# Fitting a helical minibinder to polyhydroxyalkanoic acid synthase

A tyrosine sits in the middle of this site, flanked by phenylalanines and offering both a ring to pack against and a hydroxyl for hydrogen bonding. It belongs to the target, polyhydroxyalkanoic acid synthase from Microvenator marinus. The 66-residue binder starts with its first helix lying across this surface. All structures and binding outcomes here come from computer prediction, with nothing measured.

Target sequence: MMPETIEIRYANGLLRAKLRPSKRTTFKEGVLNMKHVIKHDLNIDLARKAMKKAFEMYVAKFEKYNPTANWTSENQVKIGFEAKGVKIQGDVDLRPNEIEVDMSVPFLLKPFQGKAIDVVDKEIKEWIGKAKNGELDDVEA

Starting binder: DNDDDDDEDDDSAERRALRLERRILRVLFKFVLPVVRAIEAMDDGKTEDEIEEAMEELLEAFEEEE

Computed backbone of the complex, before any changes:
């Protein structure tokens, strides 16, 4: 009988408690859906332009992992990448006030991704700060 | 760092679009990098502890300000 909730034997303490369904994690077939919502207040045409530029950079930065970003409608993109024959897919939905990123990752990777996100979040905030000051203002089109 | 709090007209749609672009890329970076590093480490037979060490070393090198 399969458990209804995600149990992670190596993630003790508070982390285990934070993996309940309220964290938007859904377990099915050994895959974990991870979701991020990015709020915006732009005209949707400008937001779409920002998305296109971000996906171009993503494809350029991660060329080693065969990245893809394919628009399935004017407001929906299917993204993907792979490593060592393991393919990862995600969906990005553009809405009037938000962009939702939903990634399906193998469940075995969940403990590692959480720790990496916490550490990387500090660096991403600093990187965003530099771009705000014009230090990372080179976008190759 | 001053003269800042109340200058909303300087926060043009163009600047907000640039910030949105960067936030989207940040989210993608947060997903892609840890996932591919974990997959590579698992393919190499590394343990969960070794995978964690490799990711921390990568992030420390990234934190090494120039």
């Amino acid at each position: 009988m399969m458990p209804e909730t995600i149990e992670i034997r190596y993630a003790n303490g508070l982390l285990r408690a934070k993996l309940r369904p309220s964290k938007r994690t859904t377990f099915k077939e050994g895959v974990l859906n991870m979701k991020h919502v990015i709020k915006h207040d732009l005209n949707i045409d400008l937001a779409r332009k920002a998305m296109k530029k971000a996906f171009e950079m993503y494809v350029a930065k991660f060329e080693k992992y065969n990245p893809t970003a394919n628009w399935t409608s004017e407001n929906q993109v299917k993204i993907g990448f792979e490593a060592k024959g393991v393919k990862i897919q995600g969906d990005v939905d553009l809405r009037p006030n938000e962009i939702e990123v939903d990634m399906s990752v193998p469940f075995l990777l969940k403990p590692f991704q959480g720790k990496a996100i916490d550490v990387v979040d500090k660096e991403i905030k600093e990187w965003i700060g530099k771009a705000k000051n014009g230090e990372l203002d080179d976008v190759e089109a | 760092d001053n003269d800042d709090d109340d200058d909303e007209d300087d926060d043009s749609a163009e600047r907000r679009a640039l910030r949105l672009e960067r936030r989207i890329l940040r989210v993608l970076f947060k997903f892609v990098l840890p996932v591919v590093r974990a997959i590579e480490a698992m393919d190499d037979g590394k343990t969960e502890d070794e995978i964690e060490e490799a990711m921390e070393e990568l992030l420390e090198a990234f934190e090494e300000e120039e």

Changes are always to the binder, and each candidate is compared with the parent, the best design so far.

## 1. F31E, E52F and F62Y

Binder Phe31 rests on target Met34, His36, Val101 and Met103. In the second helix, Glu52 grazes target Lys115, and binder Phe62 has no steady partner. With these changes, predicted affinity holds about steady, and the parent stays. Glu31 hydrogen bonds to target His36 and Gln113, which may offset the lost ring.

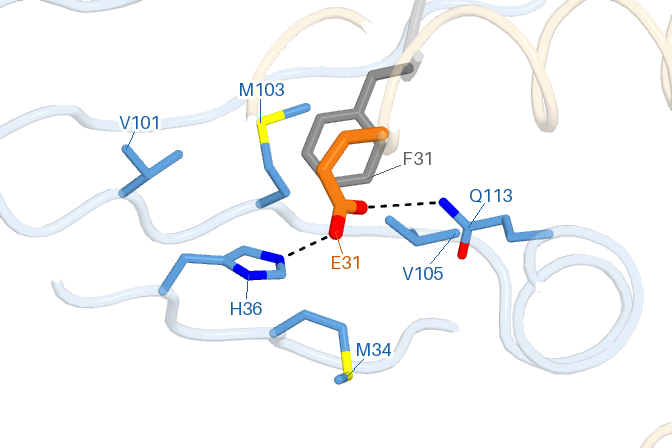
F31E with the old side chain gray, the new one orange, and target residues including Met34, His36 and Gln113 blue. Only one of the repeated predictions is pictured each time, with dashes for its possible hydrogen bonds; the description keeps to bonds found in a majority of the models.

## 2. L28F, F31D and E48M

Binder Leu28 touches target Phe55 and Tyr58, Phe31 covers the strands around target His36, and Glu48 makes no lasting contact. The predicted outcome against the parent is a loss. Phe28 reaches further, to target Ile79, Val92 and Val101, Asp31 hydrogen bonds to target His36, and Met48 finds target Leu109. However, binder Val35 leaves target Phe81, so the added bulk may displace the helix.

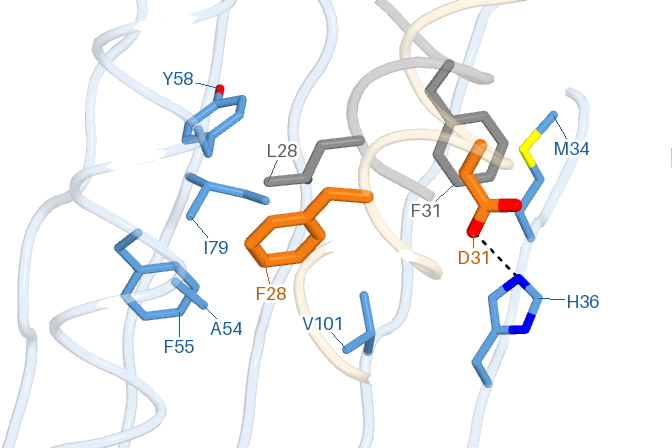
F31D and L28F beside target Met34, His36, Phe55 and Tyr58.

## 3. R23M

Binder Arg23 hydrogen bonds to the backbone of target Lys39. What this change produces is essentially unaltered predicted binding, so it is not kept. Met23 leans on target Ile38, apparently an even trade of a polar contact for a nonpolar one.

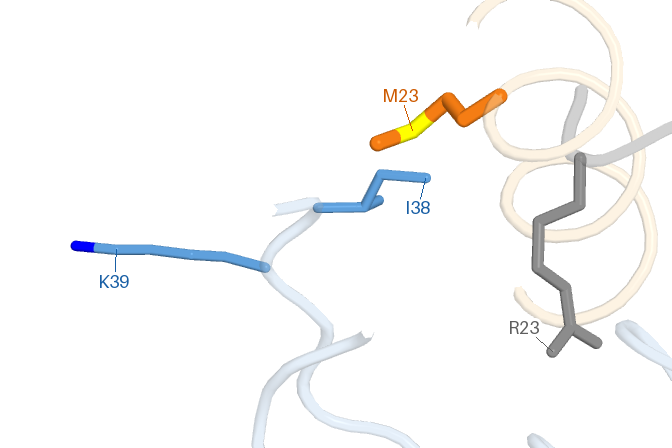
R23M near target Ile38 and Lys39, with the old binder laid onto the new pose.

## 4. V32T, M42I and E63M

Binder Val32 sits among target Tyr58, Phe62 and Phe81, Met42 touches target Leu108, and Glu63 has no steady partner. Through these changes, predicted affinity rises, and this candidate becomes the parent.

Thr32 keeps the aromatic contacts, adds target Met103 and hydrogen bonds to the central tyrosine, Tyr58. Threonine is shaped like valine, so it plausibly adds a bond without crowding. Ile42 meets target Leu109 and Phe112, while Met63 remains unengaged. No single change can take the credit.

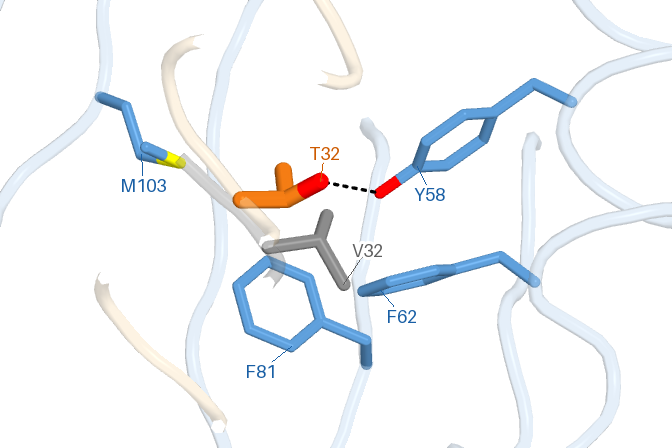
V32T among target Tyr58, Phe62, Phe81 and Met103.

## 5. V35I, I39Q and E48D

Binder Val35 contacts target Phe81, Ile88 and Val105, and Ile39 spans target Ala83, Lys84, Val86, Ile88 and Leu109. Glu48 now lies against target Phe112 and Lys115. Relative to the parent, the computed result is a loss. Gln39 retains only target Ala83 and Lys84, Ile35 slides off target Phe81 and Val105, and Asp48 disengages. Poorer coverage of this hydrophobic patch is the likely cost.

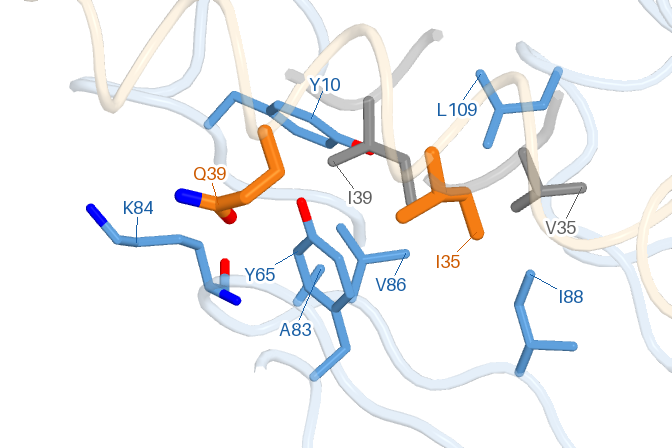
V35I and I39Q near target Ala83, Lys84, Val86, Ile88 and Leu109.

## 6. L20R, R23Q and L25M

Binder Leu20 occupies a pocket formed by target His40, Leu42, Ala47, Ala50 and Ile99. Arg23 brushes target Ile38, and Leu25 touches target Met57 and Tyr58. These changes produce far weaker predicted binding. Arg20 forms a salt bridge with target Asp41 but abandons most of the pocket, Gln23 has no steady contact, and Met25 loses target Tyr58. The ion pair probably cannot repay the lost burial.

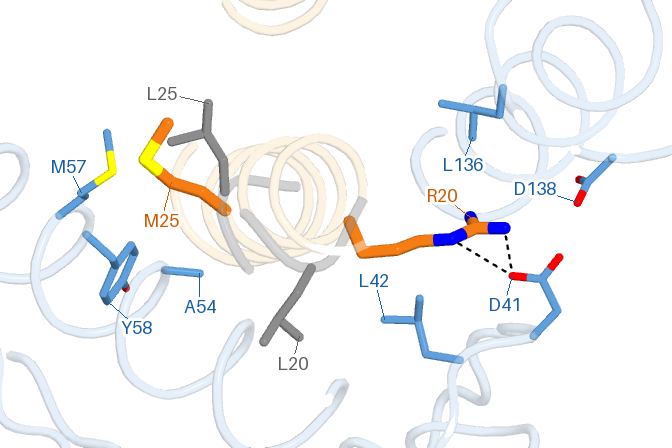
L20R and L25M near target Asp41, Leu42, Met57 and Tyr58, with the old binder laid onto the new pose.

## 7. A17Q, P34F and M63F

Binder Ala17 touches target Leu46, while Pro34 and Met63 lack steady partners. With the binder modified this way, modelled affinity falls sharply. All the new side chains reach the target, Phe34 at target Phe112 and Ala116, but binder Thr32, Val35 and Val36 each give up packing. Replacing a mid-helix proline may alter a bend that suits the site.

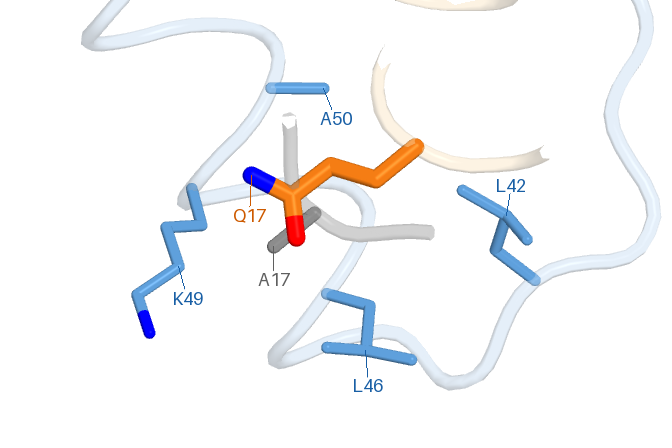
A17Q beside target Leu42, Leu46, Lys49 and Ala50.

## 8. V27I, A38P and D43F

Binder Val27 lies on target His36 and Ile38, Ala38 skims target Phe112, and Asp43 forms a salt bridge with target Lys84. The expected outcome, compared with the parent, is a loss. Ile27 adds target Val101, Phe43 forfeits the bridge, and binder Ile39 leaves target Ile88. Pro38 cannot donate a backbone hydrogen bond and may distort the helix.

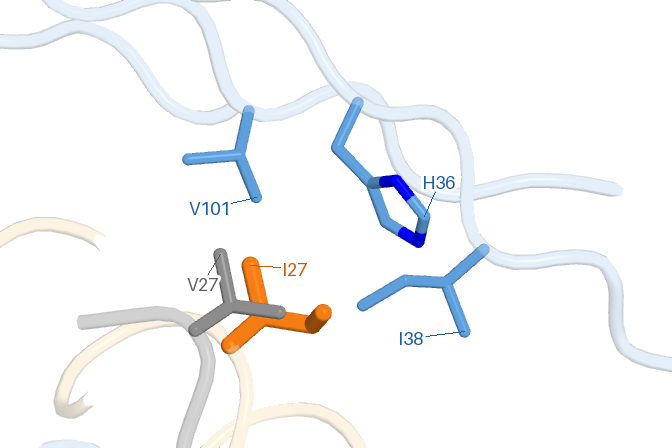
V27I against target His36, Ile38 and Val101.

## 9. A13V, E21D and L28R

Binder Ala13 is in glancing contact with target Leu42 and Leu46, Glu21 rests on target Ala50, Lys53 and Ala54, and Leu28 faces target Phe55 and Tyr58. What results is far weaker computed binding. No reliable pose emerges, so new contacts cannot be read. Forcing arginine's charge into an aromatic cluster is a plausible cause.

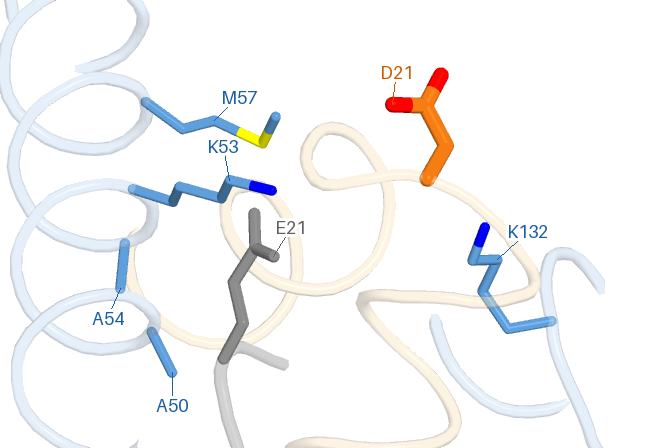
E21D near target Ala50, Lys53 and Ala54, with the variant laid onto the parent's pose.

## 10. D1I

Binder Asp1 sits in the N-terminal loop, with no steady target contact. After this change, predicted affinity stays about level, and the parent is retained. Ile1 finds no partner either, which probably explains the indifference.

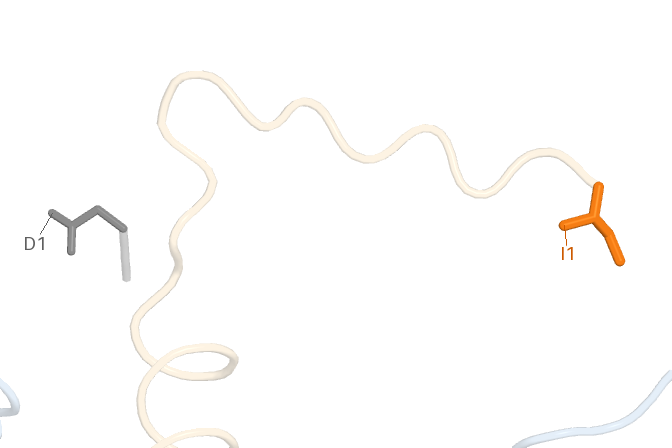
D1I with the old binder laid onto the new pose and no target residue close enough to draw.

## 11. D5A, V35L and D43V

Binder Asp5 is free of the target, Val35 touches target Phe81, Ile88 and Val105, and Asp43 pairs with target Lys84. Against the parent, the predicted outcome is a wash, and nothing carries forward. Leu35 swaps target Ile88 for Met34, while Val43 touches target Lys84 and Phe112. The salt bridge seems replaceable in this combination.

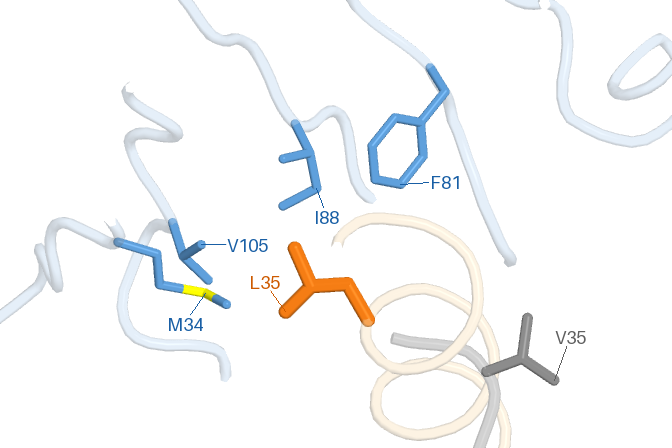
V35L among target Met34, Phe81, Ile88 and Val105, with the old binder laid onto the new pose.

## 12. E21Y, R22D and T32F

Binder Glu21 lies along target Ala50, Lys53 and Ala54, Arg22 is unengaged, and Thr32 hydrogen bonds to target Tyr58. The combination produces weaker modelled binding. Tyr21 moves toward target Met57, and Asp22 stays free. Phe32 reaches target Tyr65 but loses the hydrogen bond, and binder Val36 comes off target Phe62 and Ala83. The ring may be too large here.

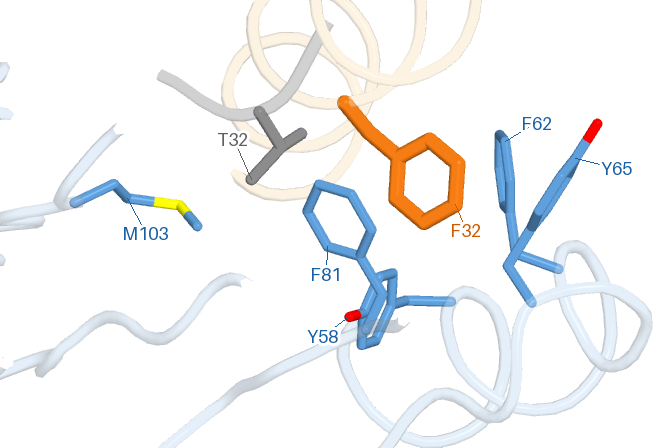
T32F among target Tyr58, Phe62, Tyr65 and Phe81.

## 13. E21Q, V27I and F29S

Binder Glu21 contacts target Ala50, Lys53 and Ala54, Val27 meets target His36 and Ile38, and Phe29 covers target Tyr58, Lys61 and Phe62. Through these changes, computed affinity rises, giving a new parent.

Gln21 trades target Ala50 for Met57, Ile27 keeps valine's partners, and Ser29 hydrogen bonds to target Lys61. The pose shifts, bringing binder Met55 onto target Phe112 and binder Phe62 onto target Met34. Recruiting the second helix may explain the gain. V27I also appears in the losing candidate 8, so its own effect is unresolved.

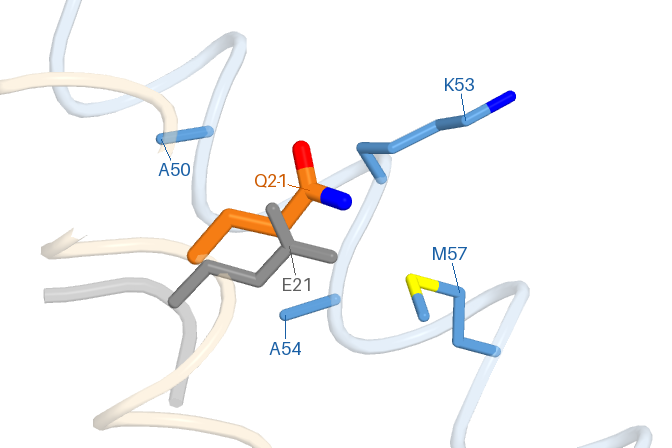
E21Q beside target Ala50, Lys53, Ala54 and Met57.

## 14. V36W, F62I and E64S

Binder Val36 nestles against target Tyr65, Phe81 and Ala83, binder Phe62 touches target Met34, and Glu64 has no steady partner. Set against the parent, the predicted result is a loss. Ile62 keeps target Met34, and Ser64 stays free. Trp36 exchanges target Ala83 for Lys64, and binder Glu40 loses its hydrogen bond to target Tyr65, suggesting that the indole crowds this corner.

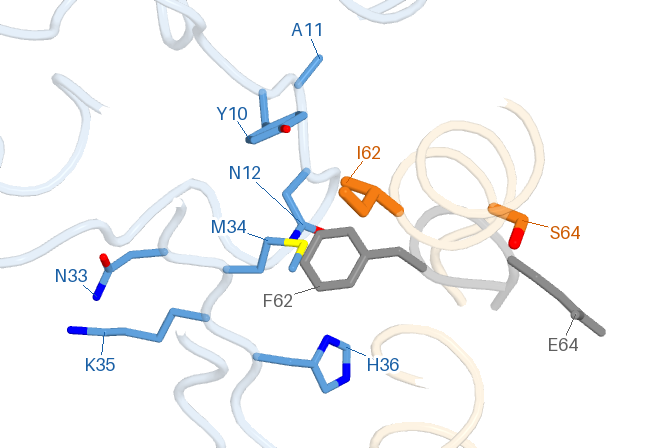
F62I and E64S near target Tyr10, Met34 and His36.

## 15. L20F

Binder Leu20 sits in the pocket lined by target His40, Leu42, Ala47, Ala50 and Ile99. What L20F produces is tighter predicted binding, and it carries forward. Phe20 keeps those partners and adds target Ile38. Because the change is made alone, it earns the credit, probably by filling the pocket more completely.

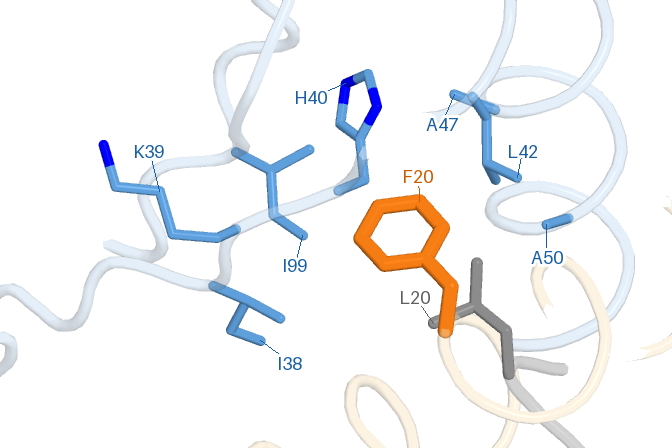
L20F among target Ile38, His40, Leu42, Ala47, Ala50 and Ile99.

## 16. L25F, L28F and L33E

Binder Leu25 touches target Met57 and Tyr58, Leu28 meets target Phe55 and Tyr58, and Leu33 leans on target Phe62. With these changes, expected affinity falls. Both new rings gain partners, and Glu33 forms a salt bridge with target Lys61. Yet binder Phe20 loses target Ile38 and Ala50, and Ile27 loses target His36. As in candidate 2, central bulk may unseat other parts of the helix.

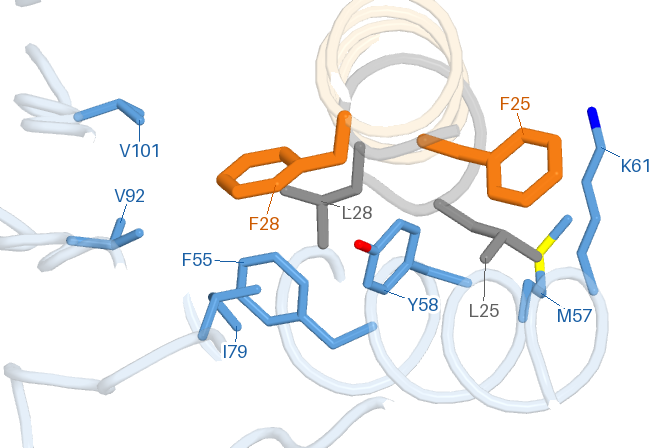
L28F and L25F near target Phe55, Met57, Tyr58, Lys61 and Ile79.

## The final design and what the target wants

Candidate 15 is the best overall, with far better predicted binding than the start. It carries L20F, E21Q, V27I, F29S, V32T, M42I and E63M.

Final binder: DNDDDDDEDDDSAERRALRFQRRILRILSKFTLPVVRAIEAIDDGKTEDEIEEAMEELLEAFMEEE

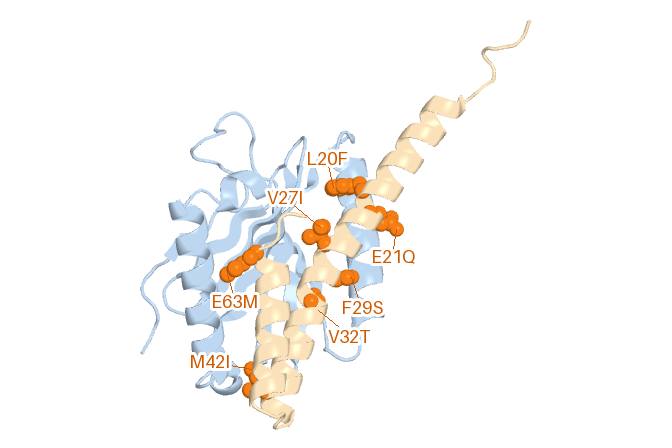
The final complex, with the target pale blue, the binder pale orange and side chains that differ from the start as orange spheres.

The predictions favor a mostly hydrophobic face on the binder's first helix. Phenylalanine at 20 has the clearest support. Aliphatic side chains at 24, 25, 27, 28, 35, 36, 39 and 42 continue that face, while small hydroxyl residues at 29 and 32 bond to target Lys61 and Tyr58. Most of these preferences rest on grouped changes, and position 24 on contacts alone.

In the final model the second helix also supplies nonpolar packing, with binder Met55 on target Phe107 and Phe112, binder Phe62 on target Met34, and binder Met63 on target Tyr10 and Trp127.

The predictions disfavor combinations that put arginine at binder position 20 or 28, glutamine at 39, or large rings at 28, 32 or 36, as well as those that remove Pro34 or add proline at 38. They favor extra bulk where it fits without disturbing the rest of the interface.